Designing a nanobody against an MmcQ/YjbR family protein

The target is an MmcQ/YjbR family DNA-binding protein from Pseudomonadota: MVAASKGITPHQVEALCGHWPGVTRDIKWGAELVFSVGSKMFVVMPVDGGRIAFKVEDDRFLELTDQPGIIASPYLARARWVSVVEPQRFTAKELSEHIRTAYGLVRARLTKKLQAELGEWPLPKEKHE

The starting binder is a nanobody (VHH): QVQLAESGGGLVQAGGSLRLSCAASGRLSNKLAMGWFRQAPGKERDFVAGIFRLFGKTYYADSVKGRFTITRDNYKNTLYLQMDSLKPEDTAVYYCKGAFFDEDTNTLEEVWGQGTLVTVSS

The two are predicted to dock like this:
Amino acid sequence: MVAASKGITPHQVEALCGHWPGVTRDIKWGAELVFSVGSKMFVVMPVDGGRIAFKVEDDRFLELTDQPGIIASPYLARARWVSVVEPQRFTAKELSEHIRTAYGLVRARLTKKLQAELGEWPLPKEKHE
Amino acid sequence: QVQLAESGGGLVQAGGSLRLSCAASGRLSNKLAMGWFRQAPGKERDFVAGIFRLFGKTYYADSVKGRFTITRDNYKNTLYLQMDSLKPEDTAVYYCKGAFFDEDTNTLEEVWGQGTLVTVSS
């Protein structure tokens, strides 16, 4: 069996979330890739890869920061961000689900008007796919 | 609001050194990033060096690596740029830029200083 992909690259993160409703992409200070919805960040990582940080649920923050390779994000812990400092401990699929959750959390705190303009999330699954 | 004030610019001969300072004042929230940009006559504002505190990383533009060193003094809320082995092509207005994170709104606020002129003569 082919081993599951470990960690996640900036290219994979862009492919995952770059087209989600209302997402904007920015590279800050020539080096930090930031994705936002409604001008609010939900995931940040260096353009050269490695570590990644994202917002998590309030009630999962302690559980996540108790896992090897995940810490409370320096300077962002009160906002319930975590940093994955050992991304090789996680599959790209696991990290993608965290990024998806982060987008949903940040989006849900936008004004109701803006949320309506962005459409439904998660996207509905059609029966005939 | 946050204010950024640069100082330390001036005229220097090629091969010389200068140290720029950027003092931050005002209502300081979490300082997520601070850095230096420069704008030469007729050109766009380009990144020079920065500290991004989320990952503890310091970044330099390729054109200044090995010659410029960025440091900070947390007690004084001051960012420094030590510029050594200066070249005429380093002549520019140097701007400090800061990014401050509001943990309550998940918003990143960016602020520019007014700039300080560095002129490197041949």

Residues are numbered sequentially along each chain, not by an antibody scheme. All structures and binding outcomes here are computed predictions, and none comes from an experiment.

The site spans several target strands and their neighboring loops and helices. In the nanobody's CDR2, L54 and F55 cover target V44 and A53, while Y59 hydrogen-bonds to target E32. Binder A33, F37, F47, K97 and A99 gather around the target's loop residue W29. CDR1 reaches target Y75, and CDR3 lies across target M41 and L76 and the basic residues K28, K40 and R78. Each variant is compared with its parent, the best design up to that point.

1. The first variant is N30S/E103F/N106E. In the parent, N30 hydrogen-bonds to the backbone of target Y75, E103 forms a salt bridge with target R78, and N106 hydrogen-bonds to target W81 and the M41 backbone. The combination is predicted to be neutral and is not kept. S30 retains the backbone bond, F103 rests against target R78 and A79, and E106 pairs with target K55 and R109. The new salt bridges may roughly offset the polar contacts given up.

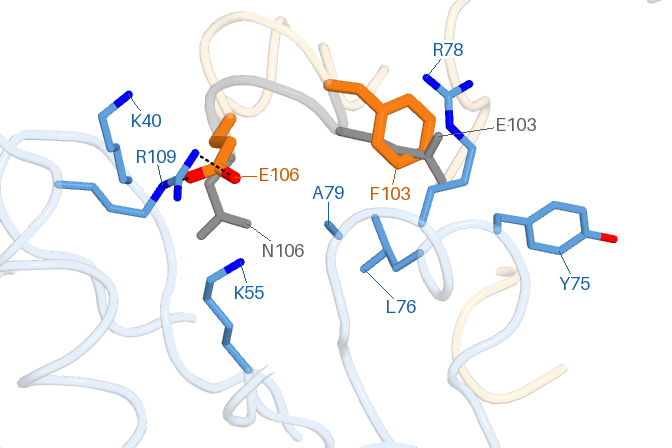
N106E and E103F near target K55, R78, A79 and R109, with old side chains gray, new ones orange and target residues blue. Dashes in these pictures mark polar contacts in a single prediction; a bond that most other predictions lack is treated as absent in the text.

2. In N30A/F52L/F55H/D104N, the outgoing N30 contacts target Y75, F52 touches target W29, E32 and V44, and D104 has no steady partner. F55 sits among target E32, V44, M45, P46, R51, I52 and A53. This variant ranks far lower. H55 hydrogen-bonds to target E32 and R51 but leaves V44, I52 and A53, while binder positions 30 and 59 lose their hydrogen bonds. Poorer filling of a largely nonpolar pocket is a plausible cause, though no substitution is isolated.

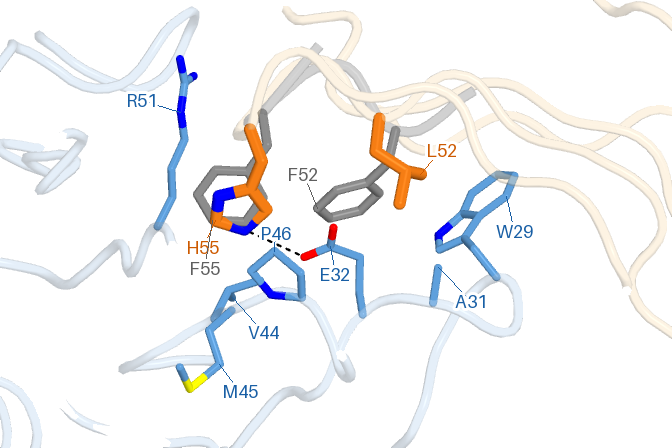
F55H and F52L with target W29, E32, V44, P46 and R51.

3. G98S/A99P/T105V alters CDR3, where G98 grazes target W29, A99 lies against it, and the T105 backbone hydrogen-bonds to target K40. The set is predicted to be severely damaging. No reliable binding arrangement emerges, so contacts cannot explain the result. Replacing a flexible glycine and adding a proline beside it may distort the base of the loop.

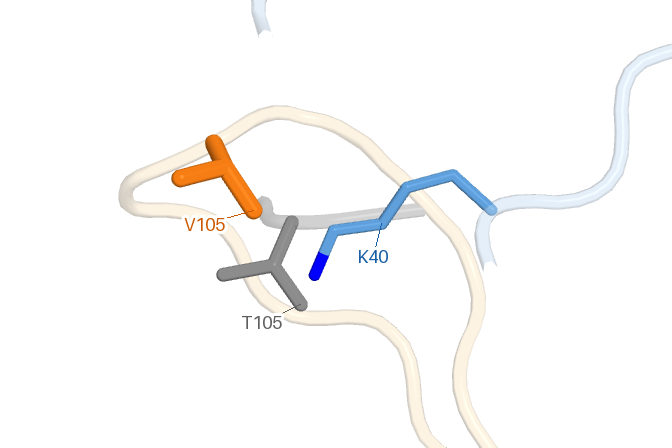
T105V beside target K40.

4. F55L changes only the phenylalanine in the pocket around target V44, P46 and I52. It ranks far worse than the parent. Leucine reaches most of the same residues but loses target E32, and binder N106 loses its hydrogen bonds to target M41 and W81. Hydrophobicity alone seems insufficient here: the larger, flat ring may help seat the whole nanobody.

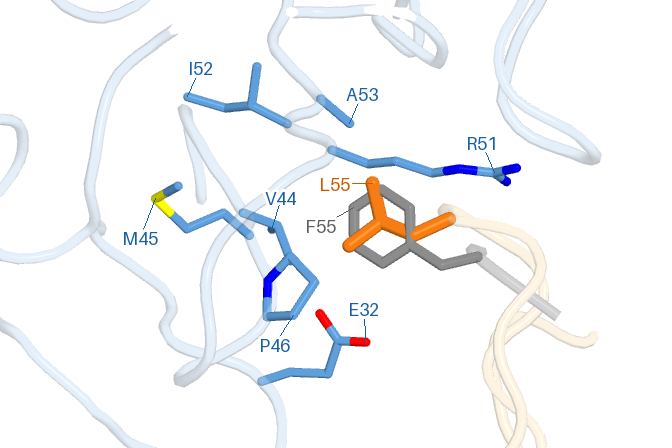
F55L among target E32, V44, M45, P46, R51, I52 and A53.

5. Next comes L32I/F52W/L54D/E103Y. Binder L32 brushes target M41 and L76, F52 meets target W29, E32 and V44, L54 covers target V44, A53, S73 and L76, and E103 pairs with target R78. The variant is predicted to be strongly deleterious, and its position on the target is uncertain. A carboxylate on a mostly nonpolar patch or extra bulk at binder position 52 could be responsible.

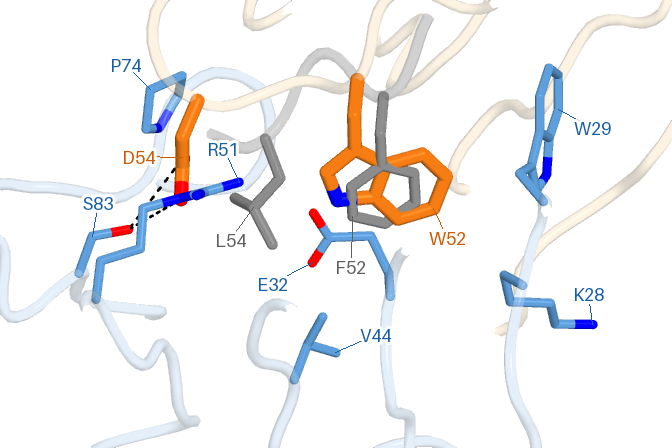
L54D and F52W near target W29, E32, V44 and S83.

6. K31E/M34V/T105S replaces two CDR1 residues without steady target contacts, along with the threonine whose backbone bonds to target K40. It ranks higher and becomes the parent. S105 keeps that bond, while E31 and V34 only skim target Y75 and W29, respectively. Binder E110 gains a hydrogen bond to target W29, and binder F52 loses target V44. These small shifts do not clearly explain the gain.

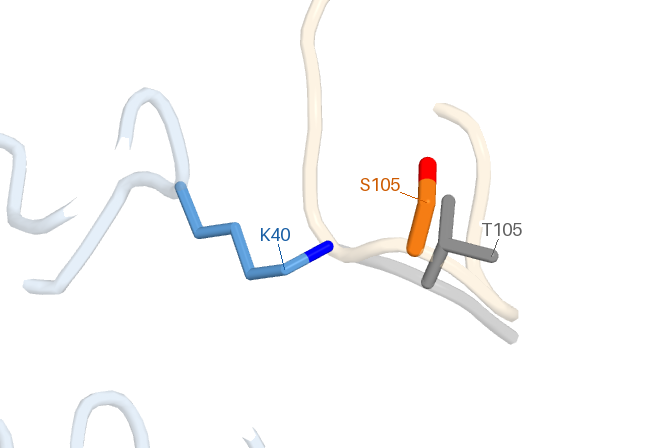
T105S beside target K40.

7. F52S/K57S/E103F/N106D spans two loops. In CDR2, F52 touches target W29, A31 and E32, and K57 meets target P46 and D48. In CDR3, E103 pairs with target R78, and N106 bonds to target M41 and W81. The variant is predicted to be beneficial, and all four substitutions carry forward. S52 and S57 hydrogen-bond to target E32 and R51, respectively, F103 lies against target R78 and A79, and D106 forms a salt bridge with target R109. Since similar CDR3 changes are part of neutral variant 1, the serines may matter, but the backgrounds differ and neither is tested alone.

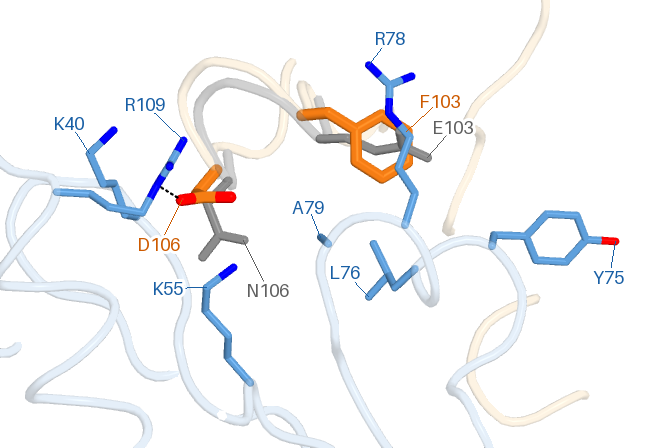
N106D and E103F with target K40, R78, A79 and R109.

8. F103Q exchanges the ring lying against target R78 and A79 for an amide. The substitution is predicted to be tolerated without gain, so F103 stays. Glutamine hydrogen-bonds to the target backbone at Y75, R78 and A79, and binder D104 picks up a salt bridge with target R78. Polar bonds and aromatic packing appear to serve about equally here.

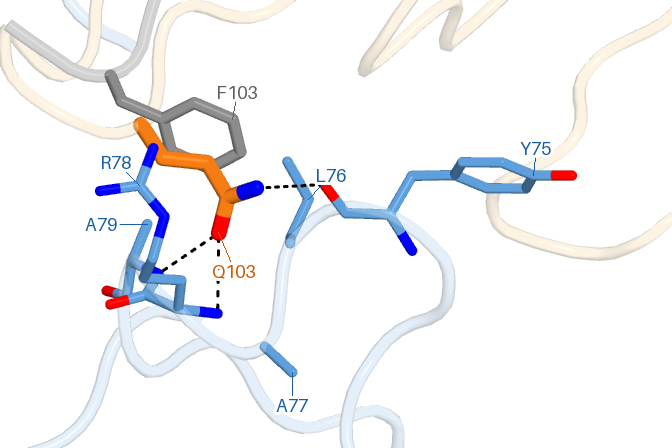
F103Q near target Y75, L76, R78 and A79.

9. F55K puts lysine in place of the ring that contacts target V44, M45, P46, I52 and their neighbors. The variant ranks far lower, with no dependable model of the complex. The likely costs are the loss of ring packing and the burial of a charge among nonpolar groups.

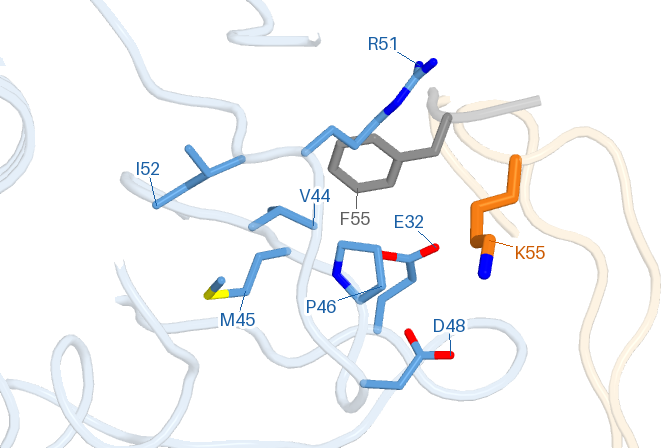
F55K with target E32, V44, P46, D48 and R51.

10. In A33V/F55Y/F103Y/E110K, the original A33 touches target W29, F55 fills its pocket, F103 meets target R78 and A79, and E110 pairs with target K28. Together the substitutions are predicted to be highly damaging, and the nanobody cannot be placed with confidence. The hydroxyl of Y55 may not fit the pocket, and K110 may repel target K28, but these effects cannot be separated.

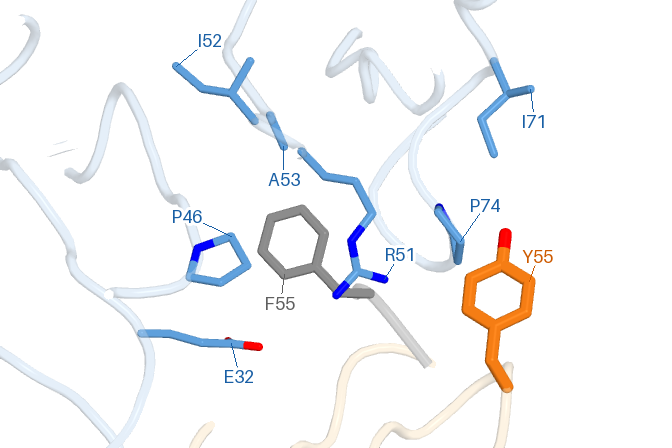
F55Y, laid onto the parent's pose, near target E32, P46, R51, I52 and A53.

11. A33F enlarges a small side chain next to target W29. It ranks level with the parent and is not adopted. The ring keeps that contact and also reaches target E32. There appears to be room here, but little reward for filling it.

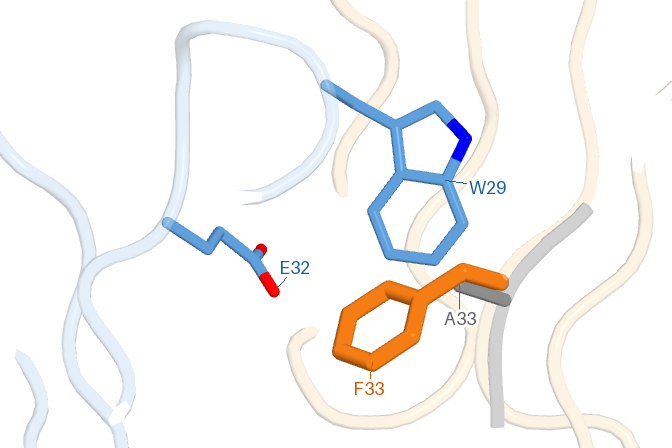
A33F beside target W29 and E32.

12. A33L/R53N/S105T/D106E replaces residues that contact target W29, Y75, K40 and R109, respectively. The net effect is predicted to be neutral, leaving the parent unchanged. L33 adds target K28, N53 touches target Y75 without arginine's hydrogen bond, and T105 keeps the backbone bond. E106 adds a salt bridge to target K55 and a backbone bond to target M41. Gains and losses may cancel, and extra contacts need not raise predicted affinity.

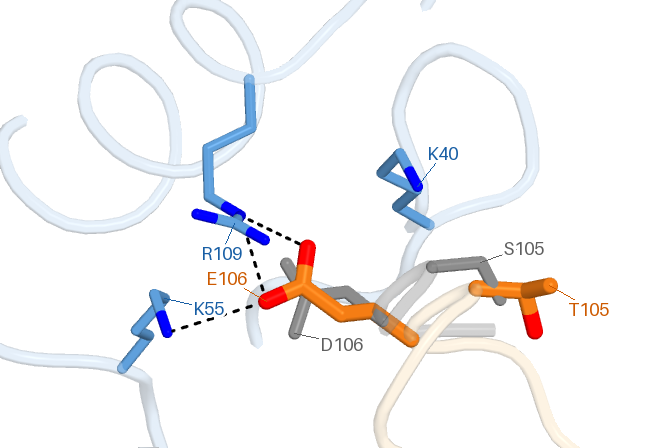
D106E and S105T with target K40, K55 and R109.

13. F101W changes the aromatic residue resting on target M41, L76 and A79. It is predicted to be advantageous and gives the new parent. Tryptophan touches the same residues, and binder L108 gains contact with target K28. This lone substitution earns the credit, probably because the broader indole covers the nonpolar patch more fully.

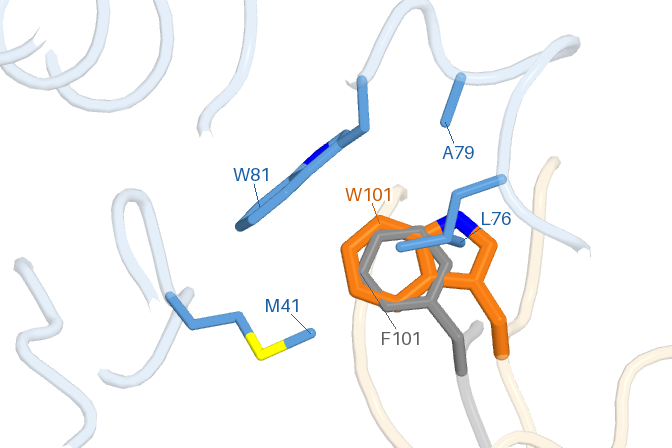
F101W among target M41, L76, A79 and W81.

14. A33N/R53W/L54I alters the binder's contacts with target W29, Y75 and the V44 and A53 patch, respectively. The variant ranks worse. N33 and W53 keep their partners, while I54 leaves target V44 and adds S73 and L76. A β-branched side chain may fit less well there, although the other substitutions could contribute.

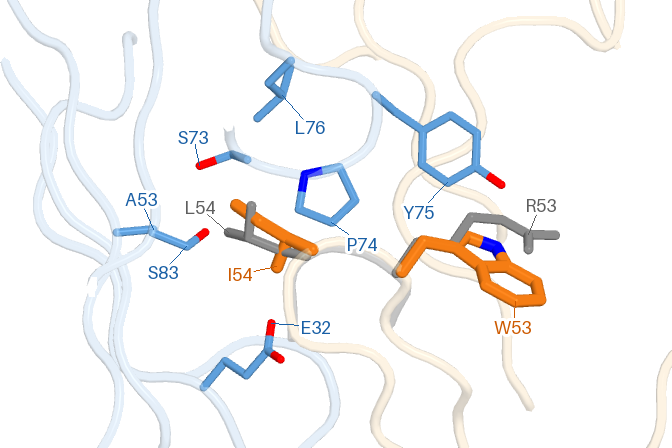
L54I and R53W near target A53, S73, Y75 and L76.

15. L54M/Y59Q/S105W replaces the leucine on target V44 and A53, the tyrosine hydrogen-bonded to target E32, and the serine whose backbone bonds to target K40. It is predicted to be strongly deleterious. M54 trades target A53 for L76, Q59 retains only target A31, and W105 scarcely reaches target K40. Binder F55 also loses its backbone bond to target R51. The combined loss of hydrogen bonds may explain the drop.

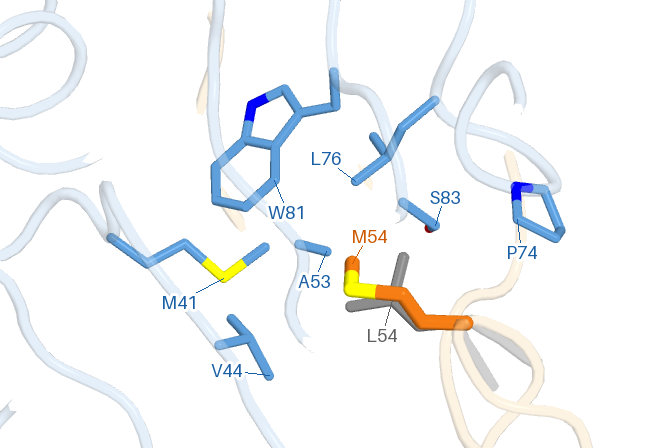
L54M with target M41, V44, A53 and L76.

The best design overall is variant 13, which carries K31E/M34V/F52S/K57S/F101W/E103F/T105S/N106D. It ranks far better than the start, and its interface is predicted with confidence.

Its sequence is: QVQLAESGGGLVQAGGSLRLSCAASGRLSNELAVGWFRQAPGKERDFVAGISRLFGSTYYADSVKGRFTITRDNYKNTLYLQMDSLKPEDTAVYYCKGAFWDFDSDTLEEVWGQGTLVTVSS

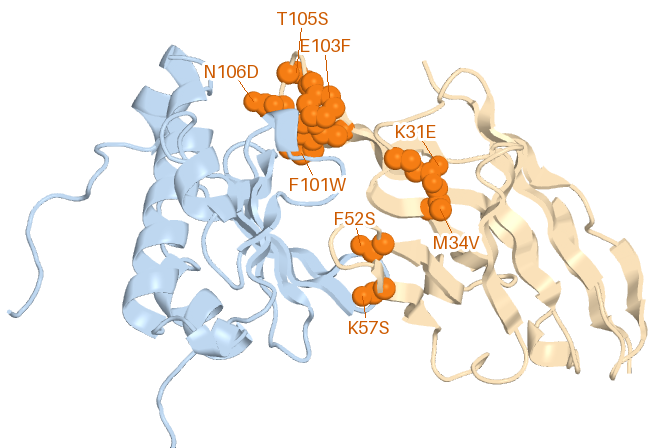
The whole final complex, with the target pale blue, the binder pale orange and side chains that differ from the start as orange spheres.

The predictions favor a binder with two aromatic anchors: phenylalanine at 55 in the pocket around target V44, P46 and I52, and tryptophan at 101 over target M41, L76 and A79. The favored design also keeps L54 on target V44 and A53, and surrounds target W29 with A33, F37, F47 and K97.

Around these anchors, the predictions favor polar partners for the target's charges, though this evidence comes from combined substitutions. Binder S52 and Y59 bond to target E32, S57 to target R51, and the S105 backbone to target K40, while acidic D106 and E110 pair with target R109 and K28. Binder position 33 accepts larger nonpolar residues, and 103 takes either phenylalanine or glutamine.

The clearest thing to avoid is replacing F55, since every variant that does so ranks far lower. With less certainty, the predictions also disfavor replacing L54 or Y59, a proline at 99, a bulky residue at 105, and a positive charge at 110.